The starting design was a 74-residue helical minibinder, set against a pentapeptide repeat-containing protein mainly through its first two helices. Nothing was measured at the bench: all structures and outcomes here were computed.

Target: MPRAGGRTRPPARGVVAARPGPAPPGRCRTAAGSRPVSYRCRTVDAVADPIEDETFEDDDWYGEEIVDRAYARCRFLRVDLSEAFSRNATFTDCTFGNVRFNASRHVDSAFLRCTFNRCNLFEAEFTGCKLTGGTFTDCDLRPLRVTGGDWSFVSLVRADLRGVTIREARMREVDLSQANCAEATLSGVDLSGATLDGAVLTGCDLRGSDLTALDPTTTAVRGARIDADQAVVIAQAIGFTIG

Starting binder: MTAREAVQLFLEHIDDLENAANMKKILKRLARKRLKPEAAEKIVKEIEKIPDDEEDLSPFYEVADAMFEEAEKQ

In silico complex, binder last:
């Protein structure tokens, strides 16, 4: 049964939404600017009629080209998506269990509120993708390449991210608690609000990233690379007052 | 990020985060992370009253308002 994300009633007022109900409230006409612009979402109808509420089990999708397709509330169990390519594909409220994403490439695709359990993402690449609200559990993520896109509110708790490359992505409020990011590249990444308790950033390249959430007393940072302007943020995090 | 900024970010992403179960999970995490423990417990209890299949967004905006109020006390 499709989720009617179309519950569009506006917030009562202002302060909260940053989206005063100037337009139909629910689809979130913007408060600070034109709502029709930045999160005027692509509805399911903007891509293709969705495949809804299906279970794909033990299917061979090797090298599949998933272009302009939409899936809602689907379950992908033991599906082989190795070498698959997606462009402008939308997966909403989908579950991926034991799926092989090996060497798959995803461009301008969305995986909203998706759960990835025991999936293999060896050499997977995501460019300009939105993974907002996603959760990764027990996945093989090395090496993963991410360029651009929005991974805000993603859970990567205890993920092994050693040596992965993430560049120029939004990862606001991402949960990286206890994740191992040793020797990873996290450059140009918006990590504001990230949870980094117990994370390991040893040898990580952090240049260009927002490090305001980083507390070096709870996060291993030996050998991590930062720019000089980021050093001010780190000094403040450990208790210095600058100026 | 402050508690206020985190709630604001949640609301900015609400179209990408709604269904009720997912929003409850995220808001409980934000409350526990960004509010003092007593305030967080109060907010979490309010969130738990929302059904996991709730289709109305009003309860979530009410929780956000309550979180803003608690954030201002900090």
């Amino acid at each position: 049964m499709p989720r009617a994300g179309g519950r569009t009633r506006p917030p009562a007022r202002g302060v909260v939404a940053a989206r005063p109900g100037p337009a139909p409230p629910g689809r979130c006409r913007t408060a600070a600017g034109s709502r029709p612009v930045s999160y005027r979402c692509r509805t399911v109808d903007a891509v293709a009629d969705p495949i809804e509420d299906e279970t794909f089990e033990d299917d061979d999708w090797y090298g599949e080209e998933i272009v302009d397709r939409a899936y809602a509330r689907c379950r992908f169990l033991r599906v082989d998506l190795s070498e698959a390519f997606s462009r402008n594909a939308t997966f909403t409220d989908c579950t991926f269990g034991n799926v092989r994403f090996n060497a798959s490439r995803h461009v301008d695709s969305a995986f909203l509120r998706c759960t990835f359990n025991r999936c293999n993402l060896f050499e997977a690449e995501f460019t300009g993708c939105k993974l907002t609200g996603g959760t990764f559990t027990d996945c093989d993520l090395r090496p993963l390449r991410v360029t651009g896109g929005d991974w805000s509110f993603v859970s990567l708790v205890r993920a092994d991210l050693r040596g992965v490359t993430i560049r120029e992505a939004r990862m606001r409020e991402v949960d990286l608690s206890q994740a191992n990011c040793a020797e990873a590249t996290l450059s140009g990444v918006d990590l504001s609000g990230a949870t980094l308790d117990g994370a390991v950033l040893t040898g990580c390249d952090l240049r260009g990233s927002d490090l305001t959430a980083l507390d070096p007393t709870t996060t291993a940072v030996r050998g991590a690379r930062i720019d000089a302007d980021q050093a001010v943020v780190i000094a403040q995090a450990i208790g210095f007052t600058i100026g | 990020m402050t508690a206020r900024e985190a709630v604001q970010l949640f609301l900015e992403h609400i179209d990408d985060l709604e269904n009720a179960a997912n929003m409850k999970k995220i808001l409980k995490r934000l409350a526990r992370k960004r509010l003092k423990p007593e305030a967080a417990e109060k907010i979490v209890k309010e969130i738990e009253k929302i059904p996991d299949d709730e289709e109305d967004l009003s309860p979530f905006y009410e929780v956000a308002d309550a979180m803003f109020e608690e954030a201002e006390k900090q």

On binder helix 1, L9, H13 and L17 gathered around target F153, joined by I26 from helix 2. The loop between these helices reached target D93 and R113, while binder R29, L30, K33 and R34 surrounded target E173. Each variant was built on, and compared with, the best design so far, called the reference.

## D16Y+R29T

Due to D16Y+R29T, the predicted interaction was severely undermined. Binder D16 had formed a salt bridge with target K130, and binder R29 another with target D175. Both charges were removed, and the binder could no longer be placed reliably. Losing the bridges may explain this, but neither swap could be blamed alone.

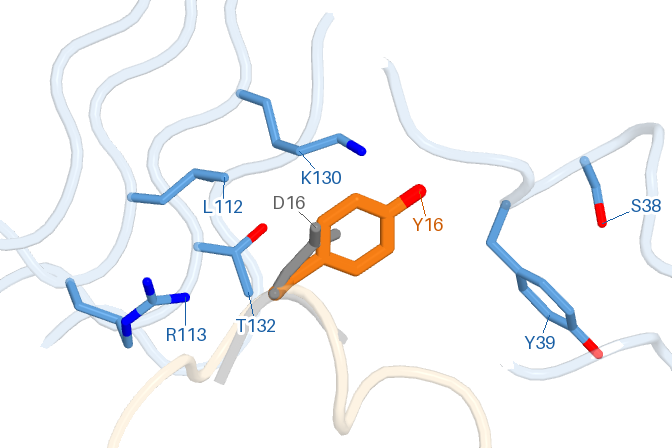
D16Y overlaid on the earlier pose near target L112, R113, K130 and T132, with the old side chain gray, the new orange and the target's residues blue. In every panel, a dashed line is a polar contact in that particular model; a bond that most other predictions lack is treated as absent in the text.

## Y61L

The Y61L variant was predicted to bind about as well as the reference. The pose shifted, but neither tyrosine nor leucine at this helix 4 position kept in touch with the target. The starting design remained the reference.

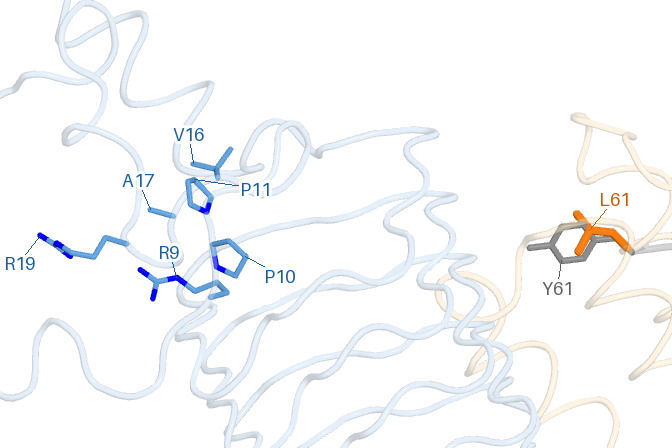
Y61L with target R9, P10, P11 and V16.

## E18A

Carrying E18A, the binder formed a stronger modelled interaction and became the reference. Its loop glutamate had made a backbone hydrogen bond to target R113; in a shifted pose, alanine rested against target Y39 instead. A small nonpolar side chain may suit that aromatic neighbour better than a charged one.

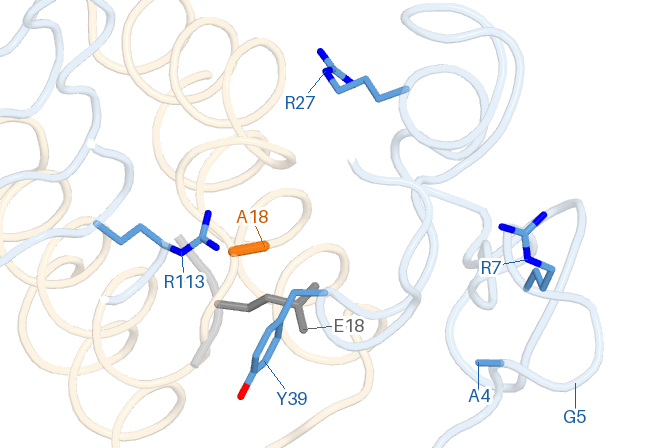
E18A with target Y39 and R113.

## L17D

The L17D variant looked like a far worse binder in the prediction and was discarded. The helix 1 leucine had nestled against target T132 and F153, whereas aspartate left no trustworthy pose. Burying a carboxylate costs it its surrounding water, and this largely nonpolar patch probably offered little in return.

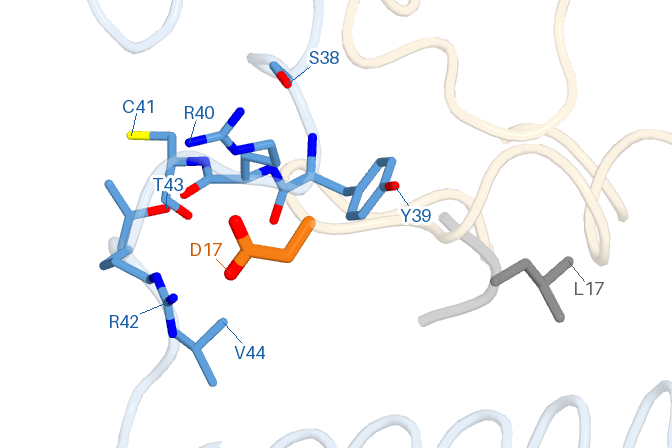
L17D overlaid on the earlier pose, with target Y39, R40, C41 and R42.

## S58E

For S58E, predicted affinity was similar to the reference's. On helix 4, serine had grazed target R35, and glutamate only brushed target V37 after the pose moved. Such marginal contact apparently gave the new charge little to do, and the swap was not kept.

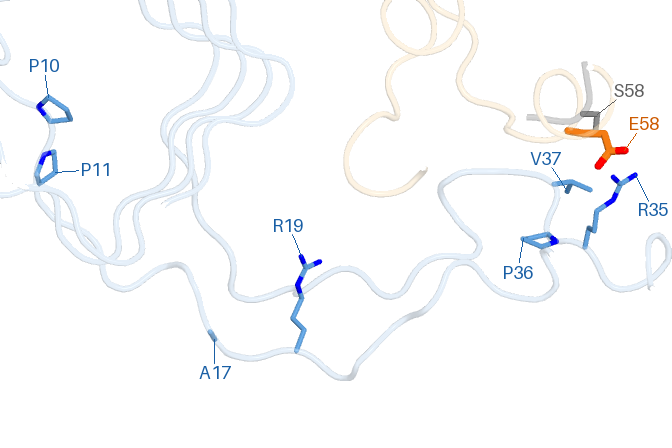
S58E with target R35, P36 and V37.

## L9Y

L9Y undermined the predicted interaction and was dropped. The helix 1 leucine had lain against target F153, R172 and E173. Tyrosine gained a hydrogen bond to target S152 but left E173. As the pose shifted, binder H13 lost its packing against target S152, and binder L30 against target E173. The larger ring seemingly cost its neighbours more than its hydrogen bond repaid.

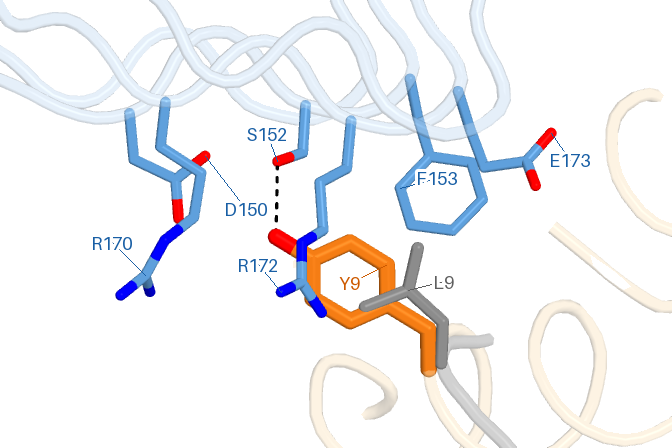
L9Y with target S152, F153, R172 and E173.

## R29I

The R29I variant was expected to bind better and became the reference. The helix 2 arginine had engaged target E173 through a salt bridge and a backbone hydrogen bond, also contacting target D175 and T195. Isoleucine made no lasting contact, the pose moved, and binder K25 lost its hydrogen bond to target T135. These losses do not explain the gain.

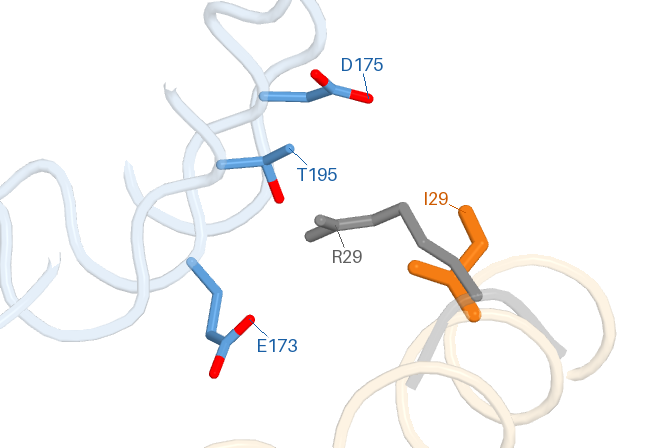
R29I with target E173, D175 and T195.

## L30F

Carrying L30F, the binder formed a far weaker modelled interaction, so leucine stayed. It had fitted against target E173 from helix 2, while phenylalanine yielded no dependable pose. The bulky, rigid ring may not have fitted the available space.

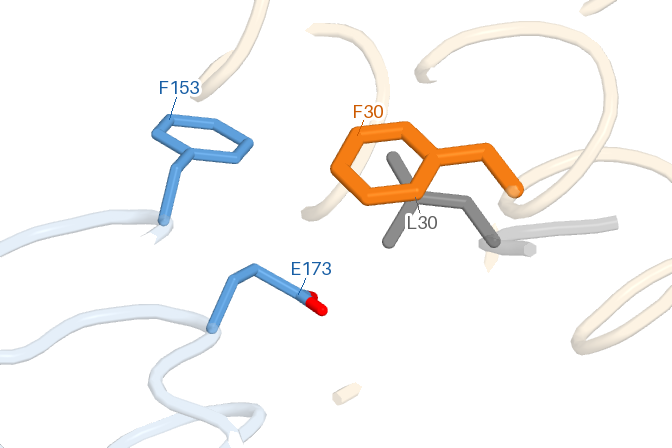
L30F with target F153 and E173.

## F10L+K25H

As modelled, F10L+K25H looked like a far worse binder and was set aside. Binder F10, on helix 1, had only skimmed target F153, as binder K25, on helix 2, had target T135. Such light contacts hardly explain why no reliable pose emerged. The binder's own packing may have suffered, through either swap or both.

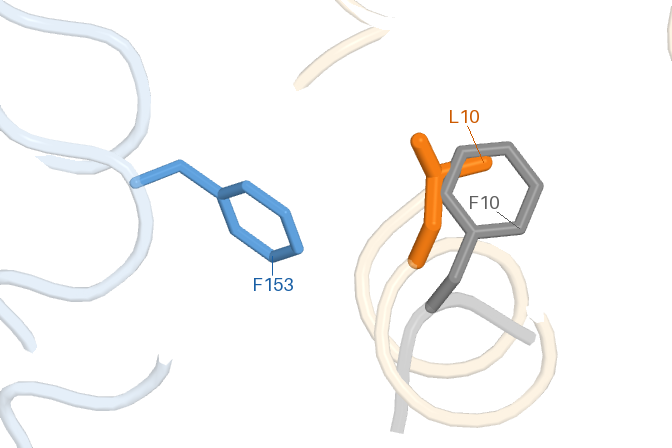
F10L with target F153.

## N22Y

With N22Y, computed affinity stayed close to the reference's. Like asparagine, the helix 2 tyrosine leaned on target R113. In a shifted pose it also reached target G133 and hydrogen-bonded to its backbone. The added contacts brought no clear benefit, and the swap was left behind.

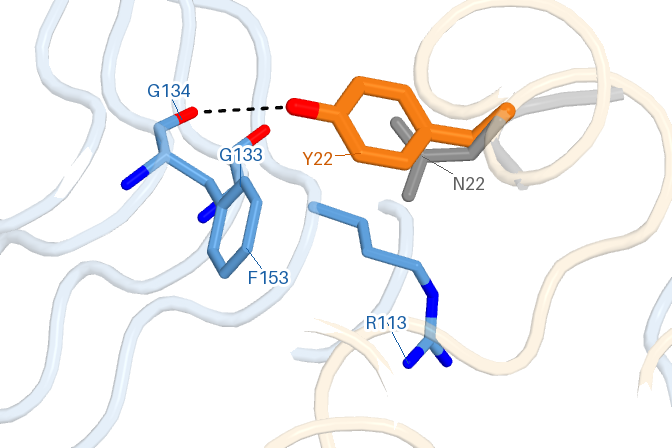
N22Y with target R113 and G133, the old binder overlaid on the new pose.

## E55D

E55D left the predicted interaction essentially undisturbed. This loop glutamate had no persistent target partner, and the shorter aspartate just grazed target V37 and S38 as the pose moved. Keeping the charge at a peripheral site plausibly changed little, and the reference stood.

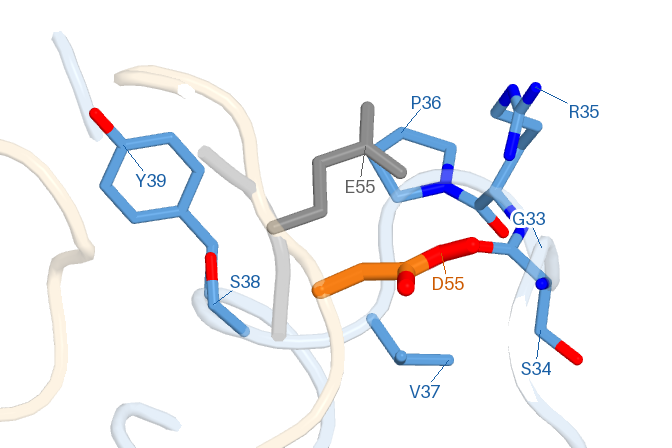
E55D with target V37 and S38.

## R34Y

The R34Y variant was predicted to bind better and became the reference. The helix 2 arginine had formed a salt bridge with target E173 and a hydrogen bond to the backbone of target G193. Tyrosine instead both hydrogen-bonded to E173 and packed against it, while binder E12 gained a salt bridge with target R170. A ring tipped with a hydroxyl may suit glutamate by meeting both its carbon stem and its carboxylate.

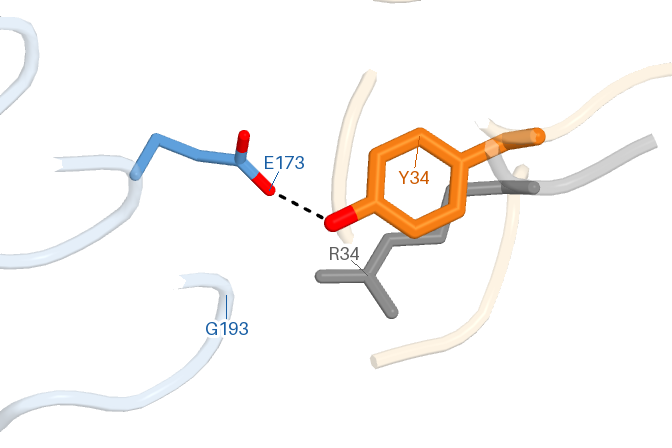
R34Y with target E173 and G193.

## S58I

Carrying S58I, the binder roughly matched the reference in predicted strength, and serine was retained. Neither residue held a steady target contact. Together with S58E, this suggested a tolerant spot on helix 4.

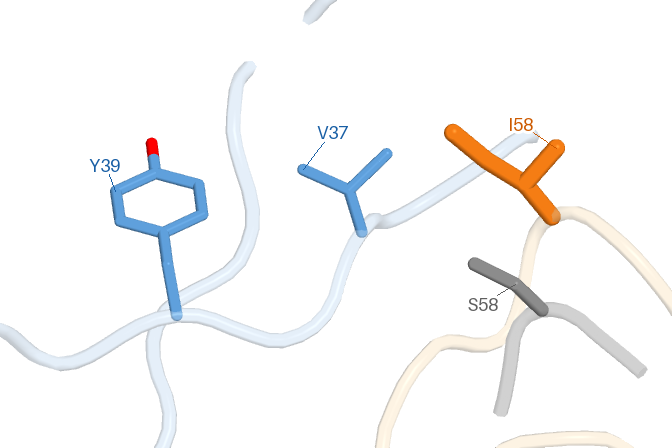
S58I with target V37 and Y39.

## F10V+L30A

The F10V+L30A variant looked far worse in predicted binding and was not adopted. In a shifted pose, binder V10 packed against target F153, which F10 had merely brushed, but binder A30 lost leucine's contact with target E173. Shrinking two hydrophobic side chains may have left gaps, though their effects could not be separated.

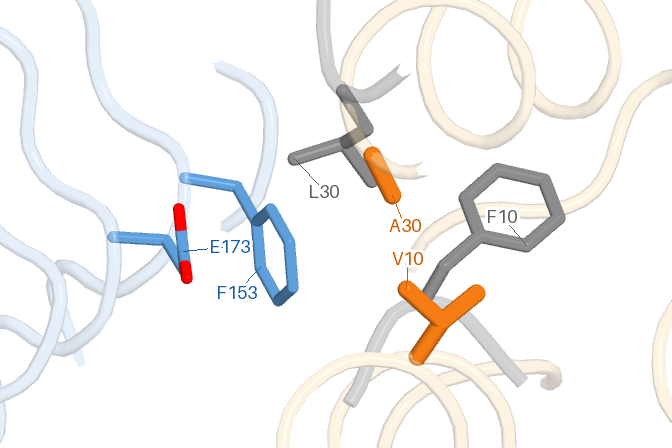
F10V+L30A with target F153 and E173.

## N19L

For N19L, predicted affinity was lower, so the reference held. The loop asparagine had hydrogen-bonded to target D93. Leucine lay against target D93 and R113 but had no polar group to replace that bond, a likely reason for the decline. Elsewhere, binder H13 gained packing against target D150, while binder M1 lost contact with target G193 and binder K33 its hydrogen bond to target T195.

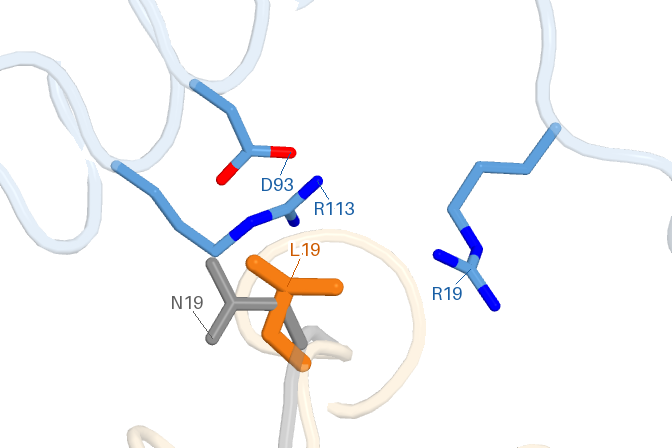
N19L with target D93 and R113.

## I14K+N22I

Due to I14K+N22I, the modelled interaction was reinforced, and both swaps were kept. Position 14, on helix 1, had no stable target contact before or after. Binder I22 rested on target R113, as asparagine had. Isoleucine may better suit arginine's nonpolar stem, but the contacts neither explain the gain nor assign it to one swap.

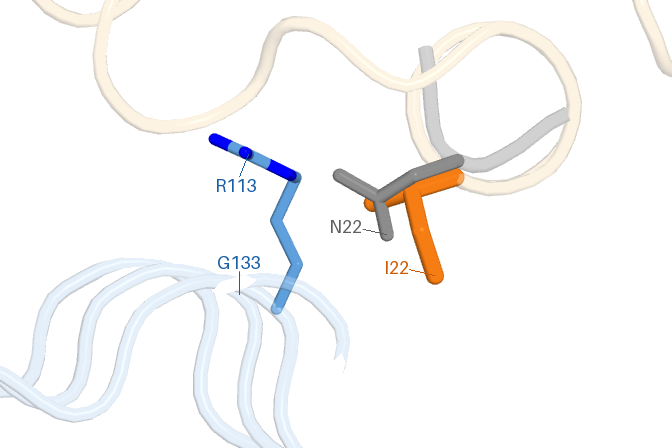
N22I with target R113 and G133.

## The final design

The best design carried I14K+E18A+N22I+R29I+R34Y. It was predicted to bind far better than the start, with a confidently modelled interface.

Final binder: MTAREAVQLFLEHKDDLANAAIMKKILKILARKYLKPEAAEKIVKEIEKIPDDEEDLSPFYEVADAMFEEAEKQ

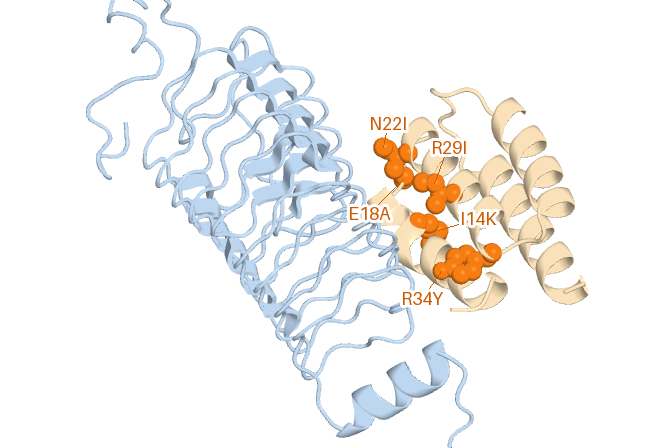
The final complex, with the target pale blue, the binder pale orange and side chains changed from the start as orange spheres.

## What this target wants

The predictions favored nonpolar side chains around target F153, supplied by binder L9, L17 and I26. Beside target E173, they favored leucine at binder position 30 and tyrosine over arginine at 34. Alanine was preferred at 18, isoleucine at 29, and K14 with I22 as a pair.

Polar partners completed the interface: binder N19 for target D93, binder D16 for target K130, binder H13 for target D150, and binder K33 for target E173. Of these, only N19 was tested alone, and its hydrogen-bonding amide was favored over leucine.

The predictions argued against a negative charge at binder position 17 and aromatic bulk at 9 or 30. They also suggested caution in replacing D16 or shrinking F10, although those swaps came only in pairs. Swaps at 55, 58 and 61 made little difference. Overall, the favored binder kept its well-fitted leucines and polar anchors, and extra contacts alone did not ensure a gain.